Biochemist: A glutamate on a helix of our target, an ASCH domain-containing protein from Enterococcus, sits amid the site this nanobody is modelled against.

The target sequence is: MNQSAIELWSRYKKESDLTHDHYEAWAFGNSPEMADELLAHVLNGEKTGTSSLHMLYELDLEEEKMPEVGNYSVLLDGKEQAQAVICTKVVDILPYSQISEVHGYLEGEGDRSLNYWRHVHQPFFEQELKKYDLTFSEDMLIVYELFEVVFEK

The starting nanobody is: DVQLVESGGGLVQPGGSLRLSCAASGFTSSINSMSWFRQAPGKEREFIGAITLEYGSTYYADSEKGRFTISRDNSKNTLYLQMNSLRPEDTAVYYCAASERKLTIKAEKYDYWGQGTLVTVSS

The two are predicted to dock like this:
Amino acid sequence: MNQSAIELWSRYKKESDLTHDHYEAWAFGNSPEMADELLAHVLNGEKTGTSSLHMLYELDLEEEKMPEVGNYSVLLDGKEQAQAVICTKVVDILPYSQISEVHGYLEGEGDRSLNYWRHVHQPFFEQELKKYDLTFSEDMLIVYELFEVVFEK
Amino acid sequence: DVQLVESGGGLVQPGGSLRLSCAASGFTSSINSMSWFRQAPGKEREFIGAITLEYGSTYYADSEKGRFTISRDNSKNTLYLQMNSLRPEDTAVYYCAASERKLTIKAEKYDYWGQGTLVTVSS
């Protein structure tokens, strides 16, 4: 249980008069530095999209649940401190090879180009797959989420 | 009852190609994935790759990088393994397996197995 997330979620519920009582707390990326960088793009309004491998929901892993429209998340920085609440607005599943310039632009990284998106995400996904001795392929499915910031610290 | 029958094994020269088939029958809605494994003499069964039945996603062991392709003919409930650039080290009995669980690379987690088909890569 993350105390910072509990506190931010409680403030959001109170201020929004929200009856929904579920959220997930998490940070972007695979390092504290990446978490800080990507969160900054969210708070600046540049990042409204995020990608993950569909593999996470197809492997025999205990706790991965498919994202759904209407889910709330509390975003953590690199020090695991809650900074924002987001709500998932779109969930798409498409092959990595079919990620478009608009998908890359909405993830808000670097120059916001598709080339930059692929430069960053392929190594990231390869590293995730290597944990299970699996290879990357461009026909692998991506779970692509669009979200809205509904509350900031 | 779930049954899996492999075919297509045989003798092939190094550098050659071979396509294996796995005919499946008796599948229920509880079957979630199908996989190929192989077992060389004196070795344990080795994961080659898998396909999920809901989304058709394919996954491959890192050791087989780019040489093997898995596909499925949904109308015939048949799983295929296309093997290219074969080497003597690929000599093994090749098995088709199915699981009621989510996909895994661990052989012990699979409930249903075929009898295997022998592939020999030799000049």

How do they meet?

Structural biologist: Numbering each chain sequentially, with no antibody scheme, that glutamate is target Glu58. It hydrogen-bonds with binder Thr52, Ser57 and Tyr59 in CDR2, while CDR3 lies along target residues 57 to 60. All structures and binding effects here are computed estimates that experiments would have to confirm.

Biochemist: Should I prioritize Tyr55Trp/Ile105Asp when choosing binders to make?

Structural biologist: No, predicted binding falls sharply. Binder Tyr55 in CDR2 rests against target His54, Ile93 and Leu141, and binder Ile105 in CDR3 grazes target Tyr132 and Leu134. The variant has no reliable placement, so a crowded ring or a charge beside hydrophobic residues are only possible causes.

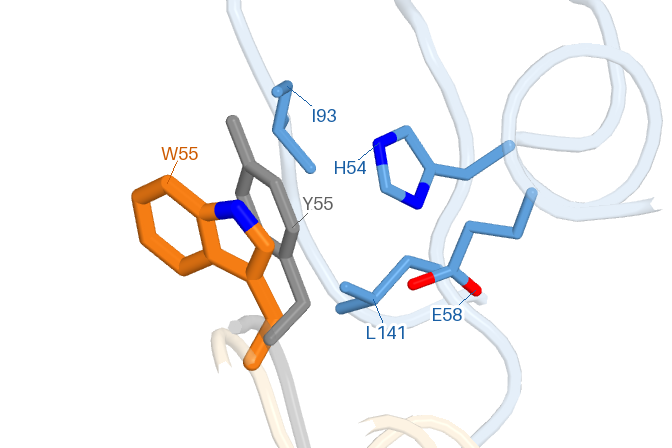
Tyr55Trp overlaid on the earlier pose, with the old side chain gray, the new one orange, and target His54, Glu58, Ile93 and Leu141 blue. These views use one predicted model apiece and draw its polar contacts as dashes; the text goes by what most predictions agree on, which may be fewer bonds.

Biochemist: Does Ser57Ala/Lys102Leu bind more tightly or more loosely than the starting design?

Structural biologist: Far more loosely, by prediction, and its position is uncertain. Alanine lacks the hydroxyl that binder Ser57 offers target Glu58. Binder Lys102 in CDR3 hydrogen-bonds to the backbone of target Tyr57 and lies along Glu58, Leu59 and Asp60, an acidic stretch that probably suits lysine better than leucine.

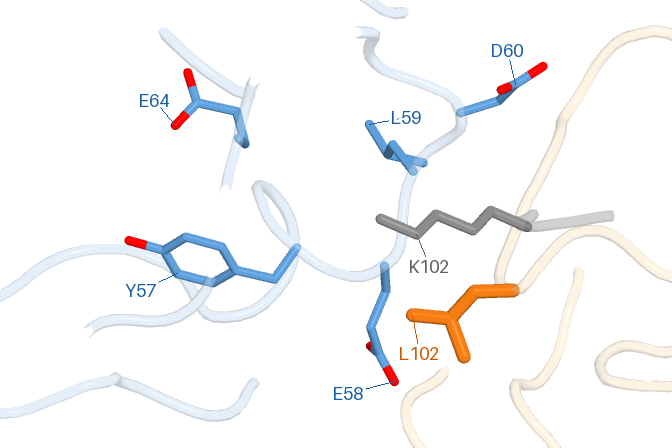
Lys102Leu overlaid on the earlier pose, beside target Tyr57, Glu58, Leu59 and Asp60.

Biochemist: Any binding penalty from Thr52Arg/Tyr55Ser?

Structural biologist: Yes, a large predicted penalty, with no dependable complex. Binder Thr52 sits directly against target Glu58, where arginine may be too long despite its complementary charge. Serine also gives up the binder ring that covers target His54, Ile93 and Leu141. Either could be responsible.

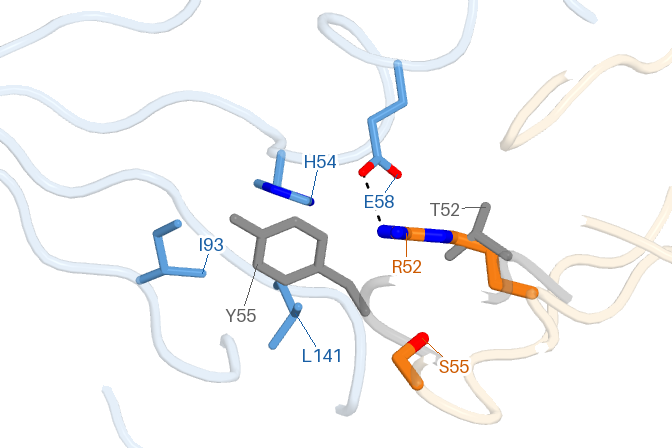
Thr52Arg/Tyr55Ser with target His54, Glu58, Ile93 and Leu141.

Biochemist: Is Ile105Leu predicted to be an improvement?

Structural biologist: Yes, an improvement, and it becomes the current lead. Where isoleucine only brushes target Tyr132 and Leu134, leucine settles against both. The two side chains are the same size, but leucine branches farther from the backbone, which may help it meet this hydrophobic patch.

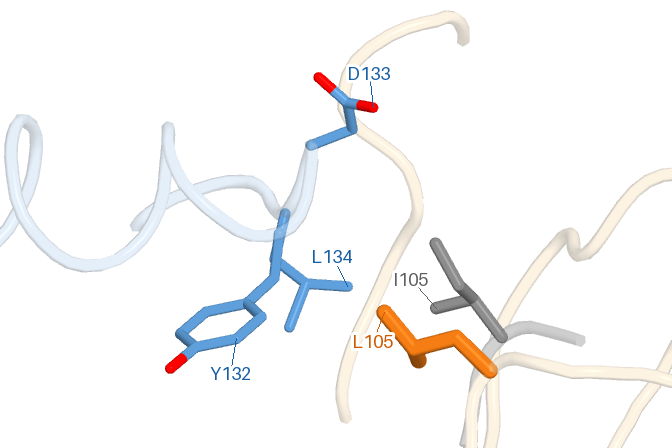
Ile105Leu with target Tyr132, Asp133 and Leu134.

Biochemist: Does Ile31Leu/Ser33Ala deserve priority?

Structural biologist: Yes, predicted binding rises, and both replacements join the current lead. Neither CDR1 position keeps a consistent contact with the target, before or after, and binder Tyr59 actually stops leaning on target Glu58. The contacts don't explain this gain.

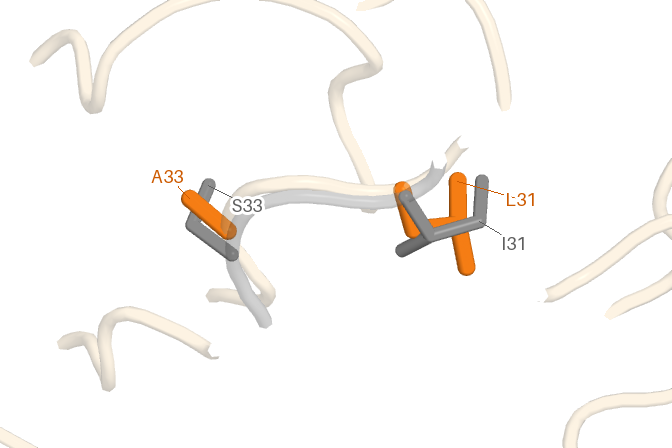
Ile31Leu/Ser33Ala, with no target residue near enough to draw.

Biochemist: Is Thr52Arg/Ser57Thr tighter or looser than the current lead?

Structural biologist: Much looser in the predictions, with no trustworthy arrangement. Both original binder residues hydrogen-bond to target Glu58. Threonine at 57 keeps a hydroxyl but adds a methyl, and arginine at 52 adds considerable bulk, so I suspect crowding around the glutamate.

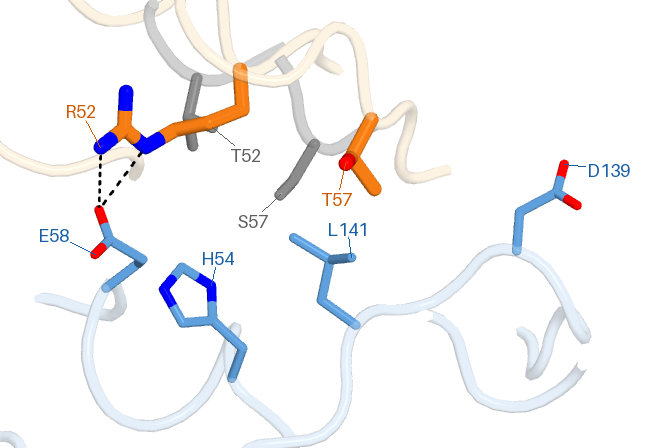
Thr52Arg/Ser57Thr with target His54, Glu58, Asp139 and Leu141.

Biochemist: Is there a penalty for Leu103Lys/Leu105Phe?

Structural biologist: Yes, a heavy computed one. Binder Leu103 in CDR3 rests on target Leu59 and forms backbone hydrogen bonds with target Glu58 and Asp60. Lysine loses those bonds and hardly reaches Leu59. Binder Phe105 keeps target Leu134 but trades Tyr132 for Leu59. Binder Asp62 also loses its hydrogen bond to target Thr135, and binder Lys109 its salt bridge to target Asp60, suggesting a wider disturbance.

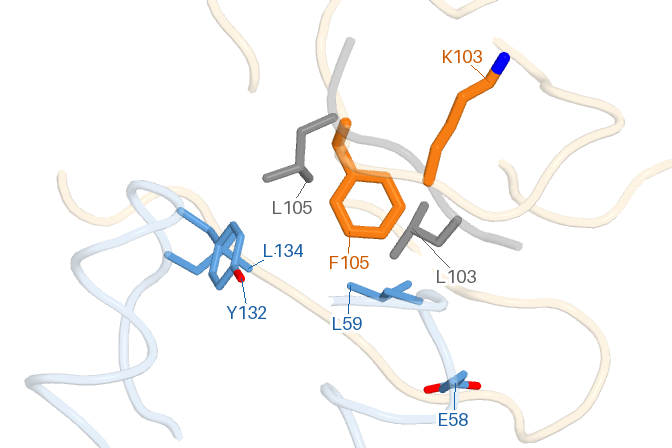
Leu103Lys/Leu105Phe with target Glu58, Leu59, Tyr132 and Leu134.

Biochemist: Would Thr52Lys/Leu103Tyr improve on the current lead?

Structural biologist: No, it is a big predicted step backward, and no convincing complex emerges. A long cation replaces the compact binder threonine bonded to target Glu58, while a larger, more polar ring replaces the leucine on target Leu59. Either may fit poorly; their effects can't be separated.

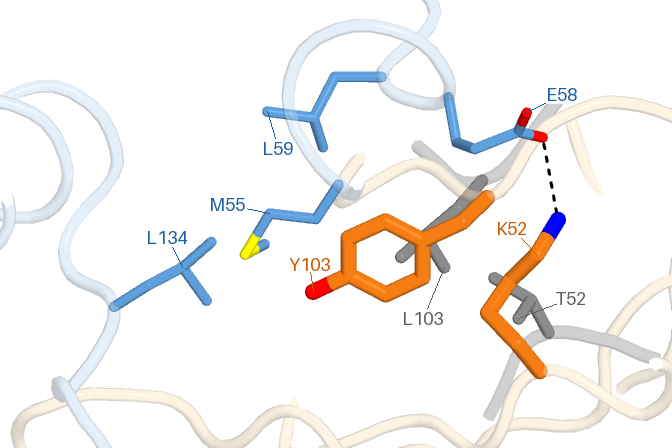
Thr52Lys/Leu103Tyr with target Met55, Glu58, Leu59 and Leu134.

Biochemist: Should I put Leu105Ile/Lys109Asp high on my list?

Structural biologist: No, expected binding drops steeply. Isoleucine still contacts target Tyr132 and Leu134 here. However, binder Lys109 in CDR3 pairs with target Asp60, and aspartate turns that salt bridge into neighboring negative charges. Repulsion plausibly contributes.

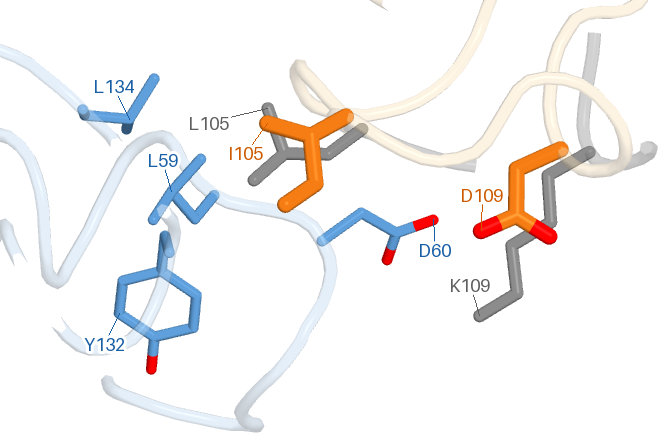
Leu105Ile/Lys109Asp with target Leu59, Asp60, Tyr132 and Leu134.

Biochemist: Does Lys102Ile/Leu105Trp tighten or loosen binding?

Structural biologist: It is predicted to loosen it greatly, leaving the binder's placement unresolved. Isoleucine removes the positive charge lying along target Glu58, Leu59 and Asp60. Tryptophan may also be too large for leucine's spot against target Tyr132 and Leu134.

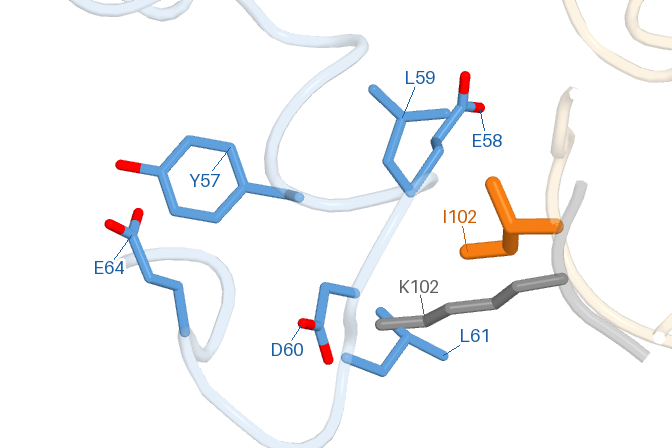
Lys102Ile with target Tyr57, Glu58, Leu59, Asp60 and Glu64.

Biochemist: Any cost to Thr28Ile/Leu105Ile?

Structural biologist: Yes, a predicted penalty. Binder position 28 in CDR1 has no lasting target contact either way. Binder Ile105 keeps target Tyr132 but loses Leu134, and Asp62 in the binder's framework no longer nestles against target Asp133. A poorer fit along that target loop could account for it.

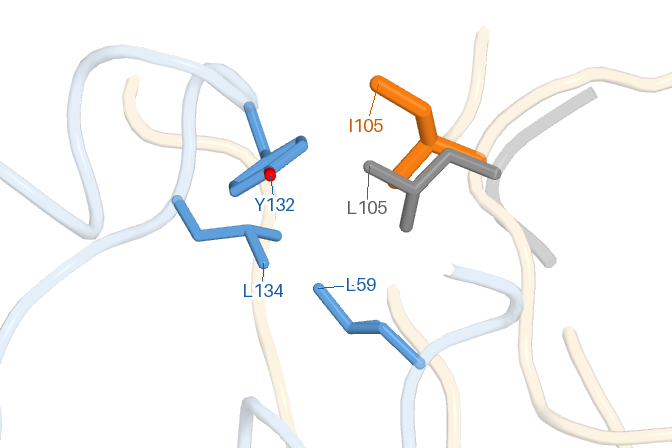
Leu105Ile with target Leu59, Tyr132 and Leu134.

Biochemist: Is Leu105Ile alone an improvement?

Structural biologist: No, a computed step backward. Close contact with target Tyr132 and Leu134 fades to a light touch. With nothing else changed, this supports the idea that the patch responds to side-chain shape as well as hydrophobicity.

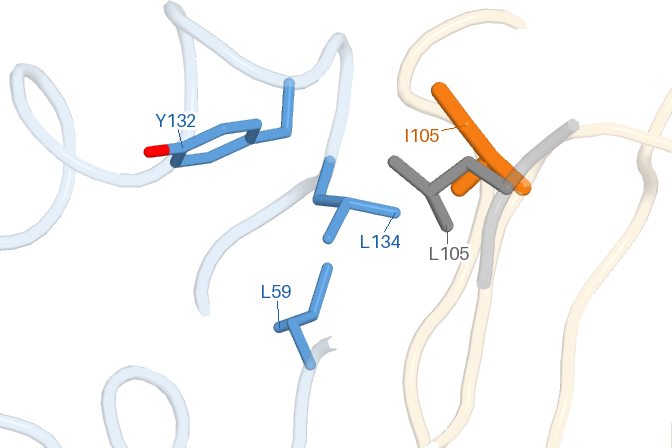
Leu105Ile beside target Leu59, Tyr132 and Leu134.

Biochemist: Should I prioritize Ser99Thr/Leu103Phe?

Structural biologist: Yes, modelled binding rises, and both enter the current lead. Binder position 99 in CDR3 makes no persistent target contact in either form. Binder Phe103 retains the backbone bonds to target Glu58 and Asp60, and spreads beyond Leu59 onto Glu58 and Leu134. That broader coverage may help, though the replacements aren't separated. Meanwhile, binder Lys102 settles against target Tyr57, binder Leu105 leaves target Tyr132, and binder Asp62 exchanges its hydrogen bond to target Thr135 for close packing.

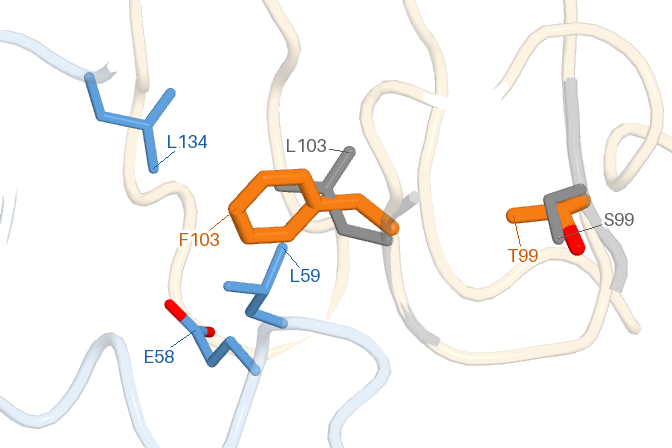
Ser99Thr/Leu103Phe with target Glu58, Leu59 and Leu134.

Biochemist: Would Lys102Asp/Phe103Trp bind more tightly or more loosely than that?

Structural biologist: Far more loosely, as modelled. Binder Asp102 touches only target Glu58, loses the bond to the target Tyr57 backbone, and brings negative charge to an acidic stretch, which is probably unfavorable. Binder Trp103 keeps its backbone bonds but swaps target Leu134 for Met55. Binder Ser57 also releases target Glu58, and gains elsewhere, such as binder Phe47 meeting target Leu134, apparently don't compensate.

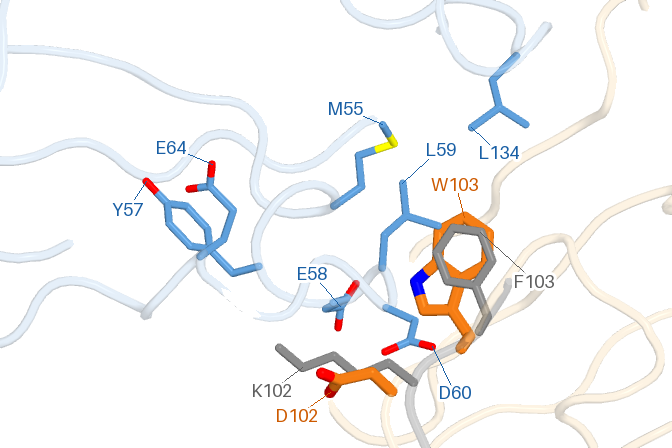
Lys102Asp/Phe103Trp with target Met55, Tyr57, Glu58, Leu59, Asp60 and Leu134.

Biochemist: Any binding penalty from Thr58Ile?

Structural biologist: None to speak of in the predictions, and no bonus either, so the current lead keeps threonine. Binder Thr58 in CDR2 only skims target Met140, and isoleucine makes no regular contact, so there seems little at stake.

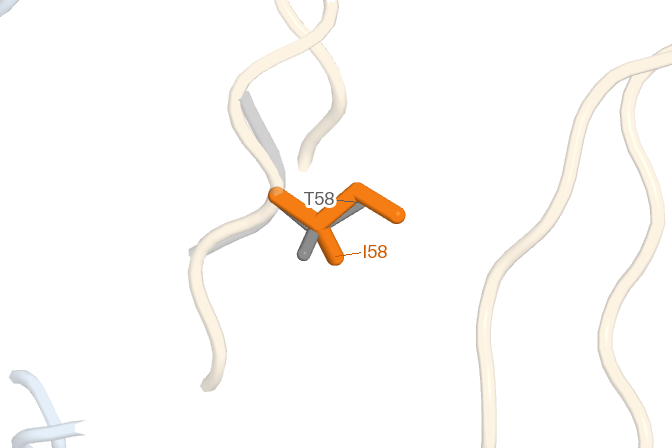
Thr58Ile, with no target residue close enough to show.

Biochemist: Is Phe103Lys expected to improve on the current lead?

Structural biologist: No, it is a large step backward. Lysine still lies against target Glu58 and Leu59, but loses Leu134 and the backbone bonds to Glu58 and Asp60. Neighboring binder Lys102 loses its packing against target Tyr57 and Glu58. I infer that a hydrophobic side chain at 103 helps hold the loop where its backbone can pair.

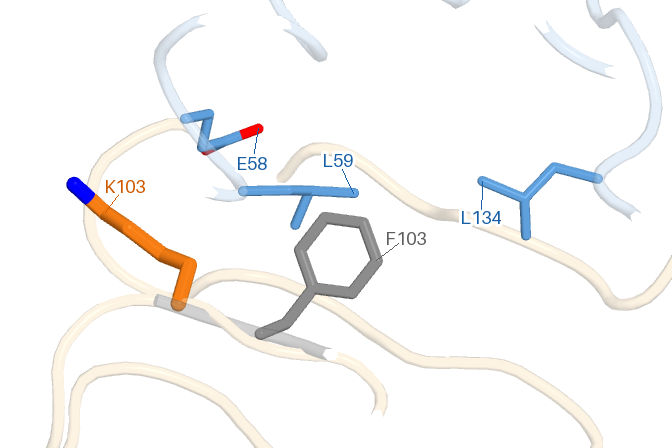
Phe103Lys with target Glu58, Leu59 and Leu134.

Biochemist: Is Phe103Met one to prioritize?

Structural biologist: No, predicted binding falls, though less than with lysine. Methionine preserves the backbone bonds and the contact with target Leu59, but no longer covers target Glu58 or Leu134. A flexible hydrophobic chain seems to do only part of the ring's job.

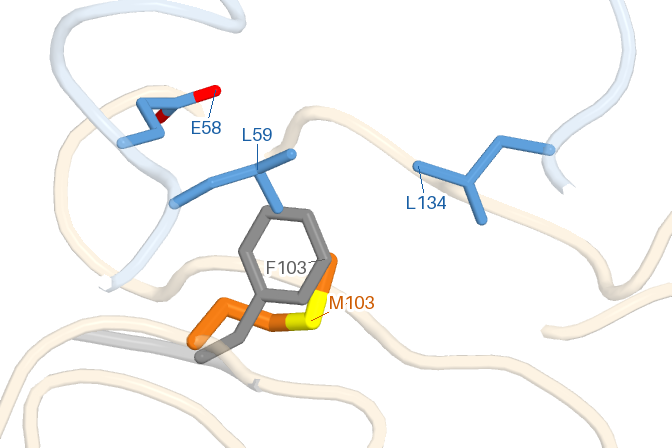
Phe103Met with target Glu58, Leu59 and Leu134.

Biochemist: Tighter or looser with Phe103Leu/Leu105Ile?

Structural biologist: Much looser, by prediction. Binder Leu103 keeps the backbone bonds but rests only on target Leu59, while binder Ile105 scarcely reaches target Tyr132 and Leu134. Both positions retreat from Leu134, which may explain why the loss exceeds that of Leu105Ile alone in the earlier lead.

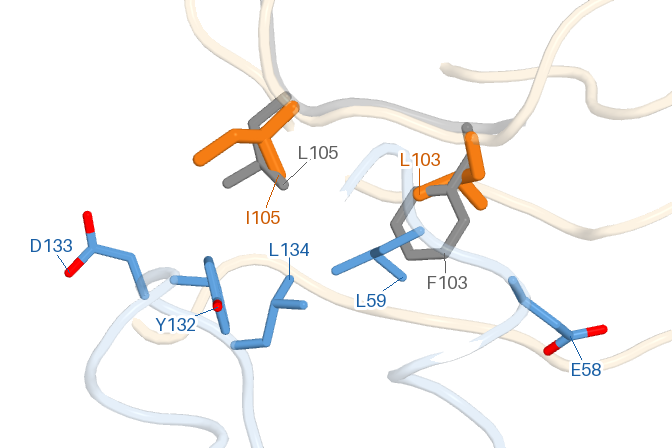
Phe103Leu/Leu105Ile with target Glu58, Leu59, Tyr132 and Leu134.

Biochemist: Which design comes out best overall?

Structural biologist: The one carrying Ile31Leu/Ser33Ala/Ser99Thr/Leu103Phe/Ile105Leu. It is predicted to bind far better than the starting nanobody, with a confidently modelled interface.

Its sequence is: DVQLVESGGGLVQPGGSLRLSCAASGFTSSLNAMSWFRQAPGKEREFIGAITLEYGSTYYADSEKGRFTISRDNSKNTLYLQMNSLRPEDTAVYYCAATERKFTLKAEKYDYWGQGTLVTVSS

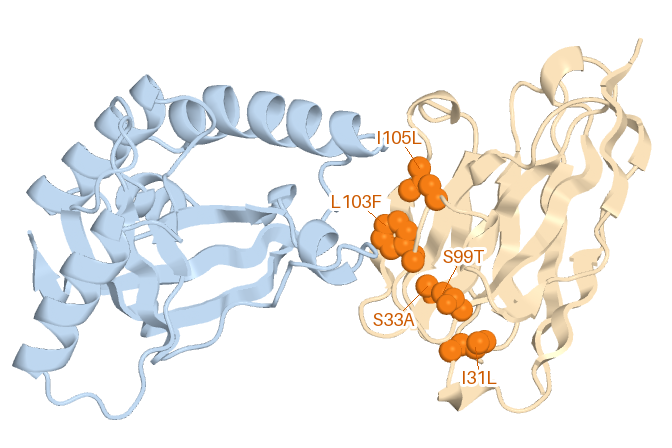
The whole final complex, with the target pale blue, the binder pale orange, and side chains that differ from the start as orange spheres.

Biochemist: So what does this target want from a binder?

Structural biologist: The predictions favor hydroxyl groups around target Glu58, from compact Thr52 and Ser57 and from Tyr59 in the binder. They favor keeping the CDR2 rings too: binder Tyr55 on target His54, Ile93 and Leu141, and binder Tyr59 on target Met55, Leu134 and Met140. In the binder's framework, Tyr60 and Asp62 pair backbones with target Thr135 and Asp133.

In CDR3, the clearest preferences are phenylalanine at 103, spanning target Leu59 and Leu134 while its backbone bonds to Glu58 and Asp60, and leucine over isoleucine at 105. Binder lysines at 102 and 109 appear to suit the acidic stretch around target Asp60.

The predictions disfavor lysine at binder position 103 and, less strongly, methionine. They also argue against long cations at 52, replacing Tyr55, removing either of those CDR3 lysines, and aspartate or large rings at 105, although those warnings all rest on paired replacements.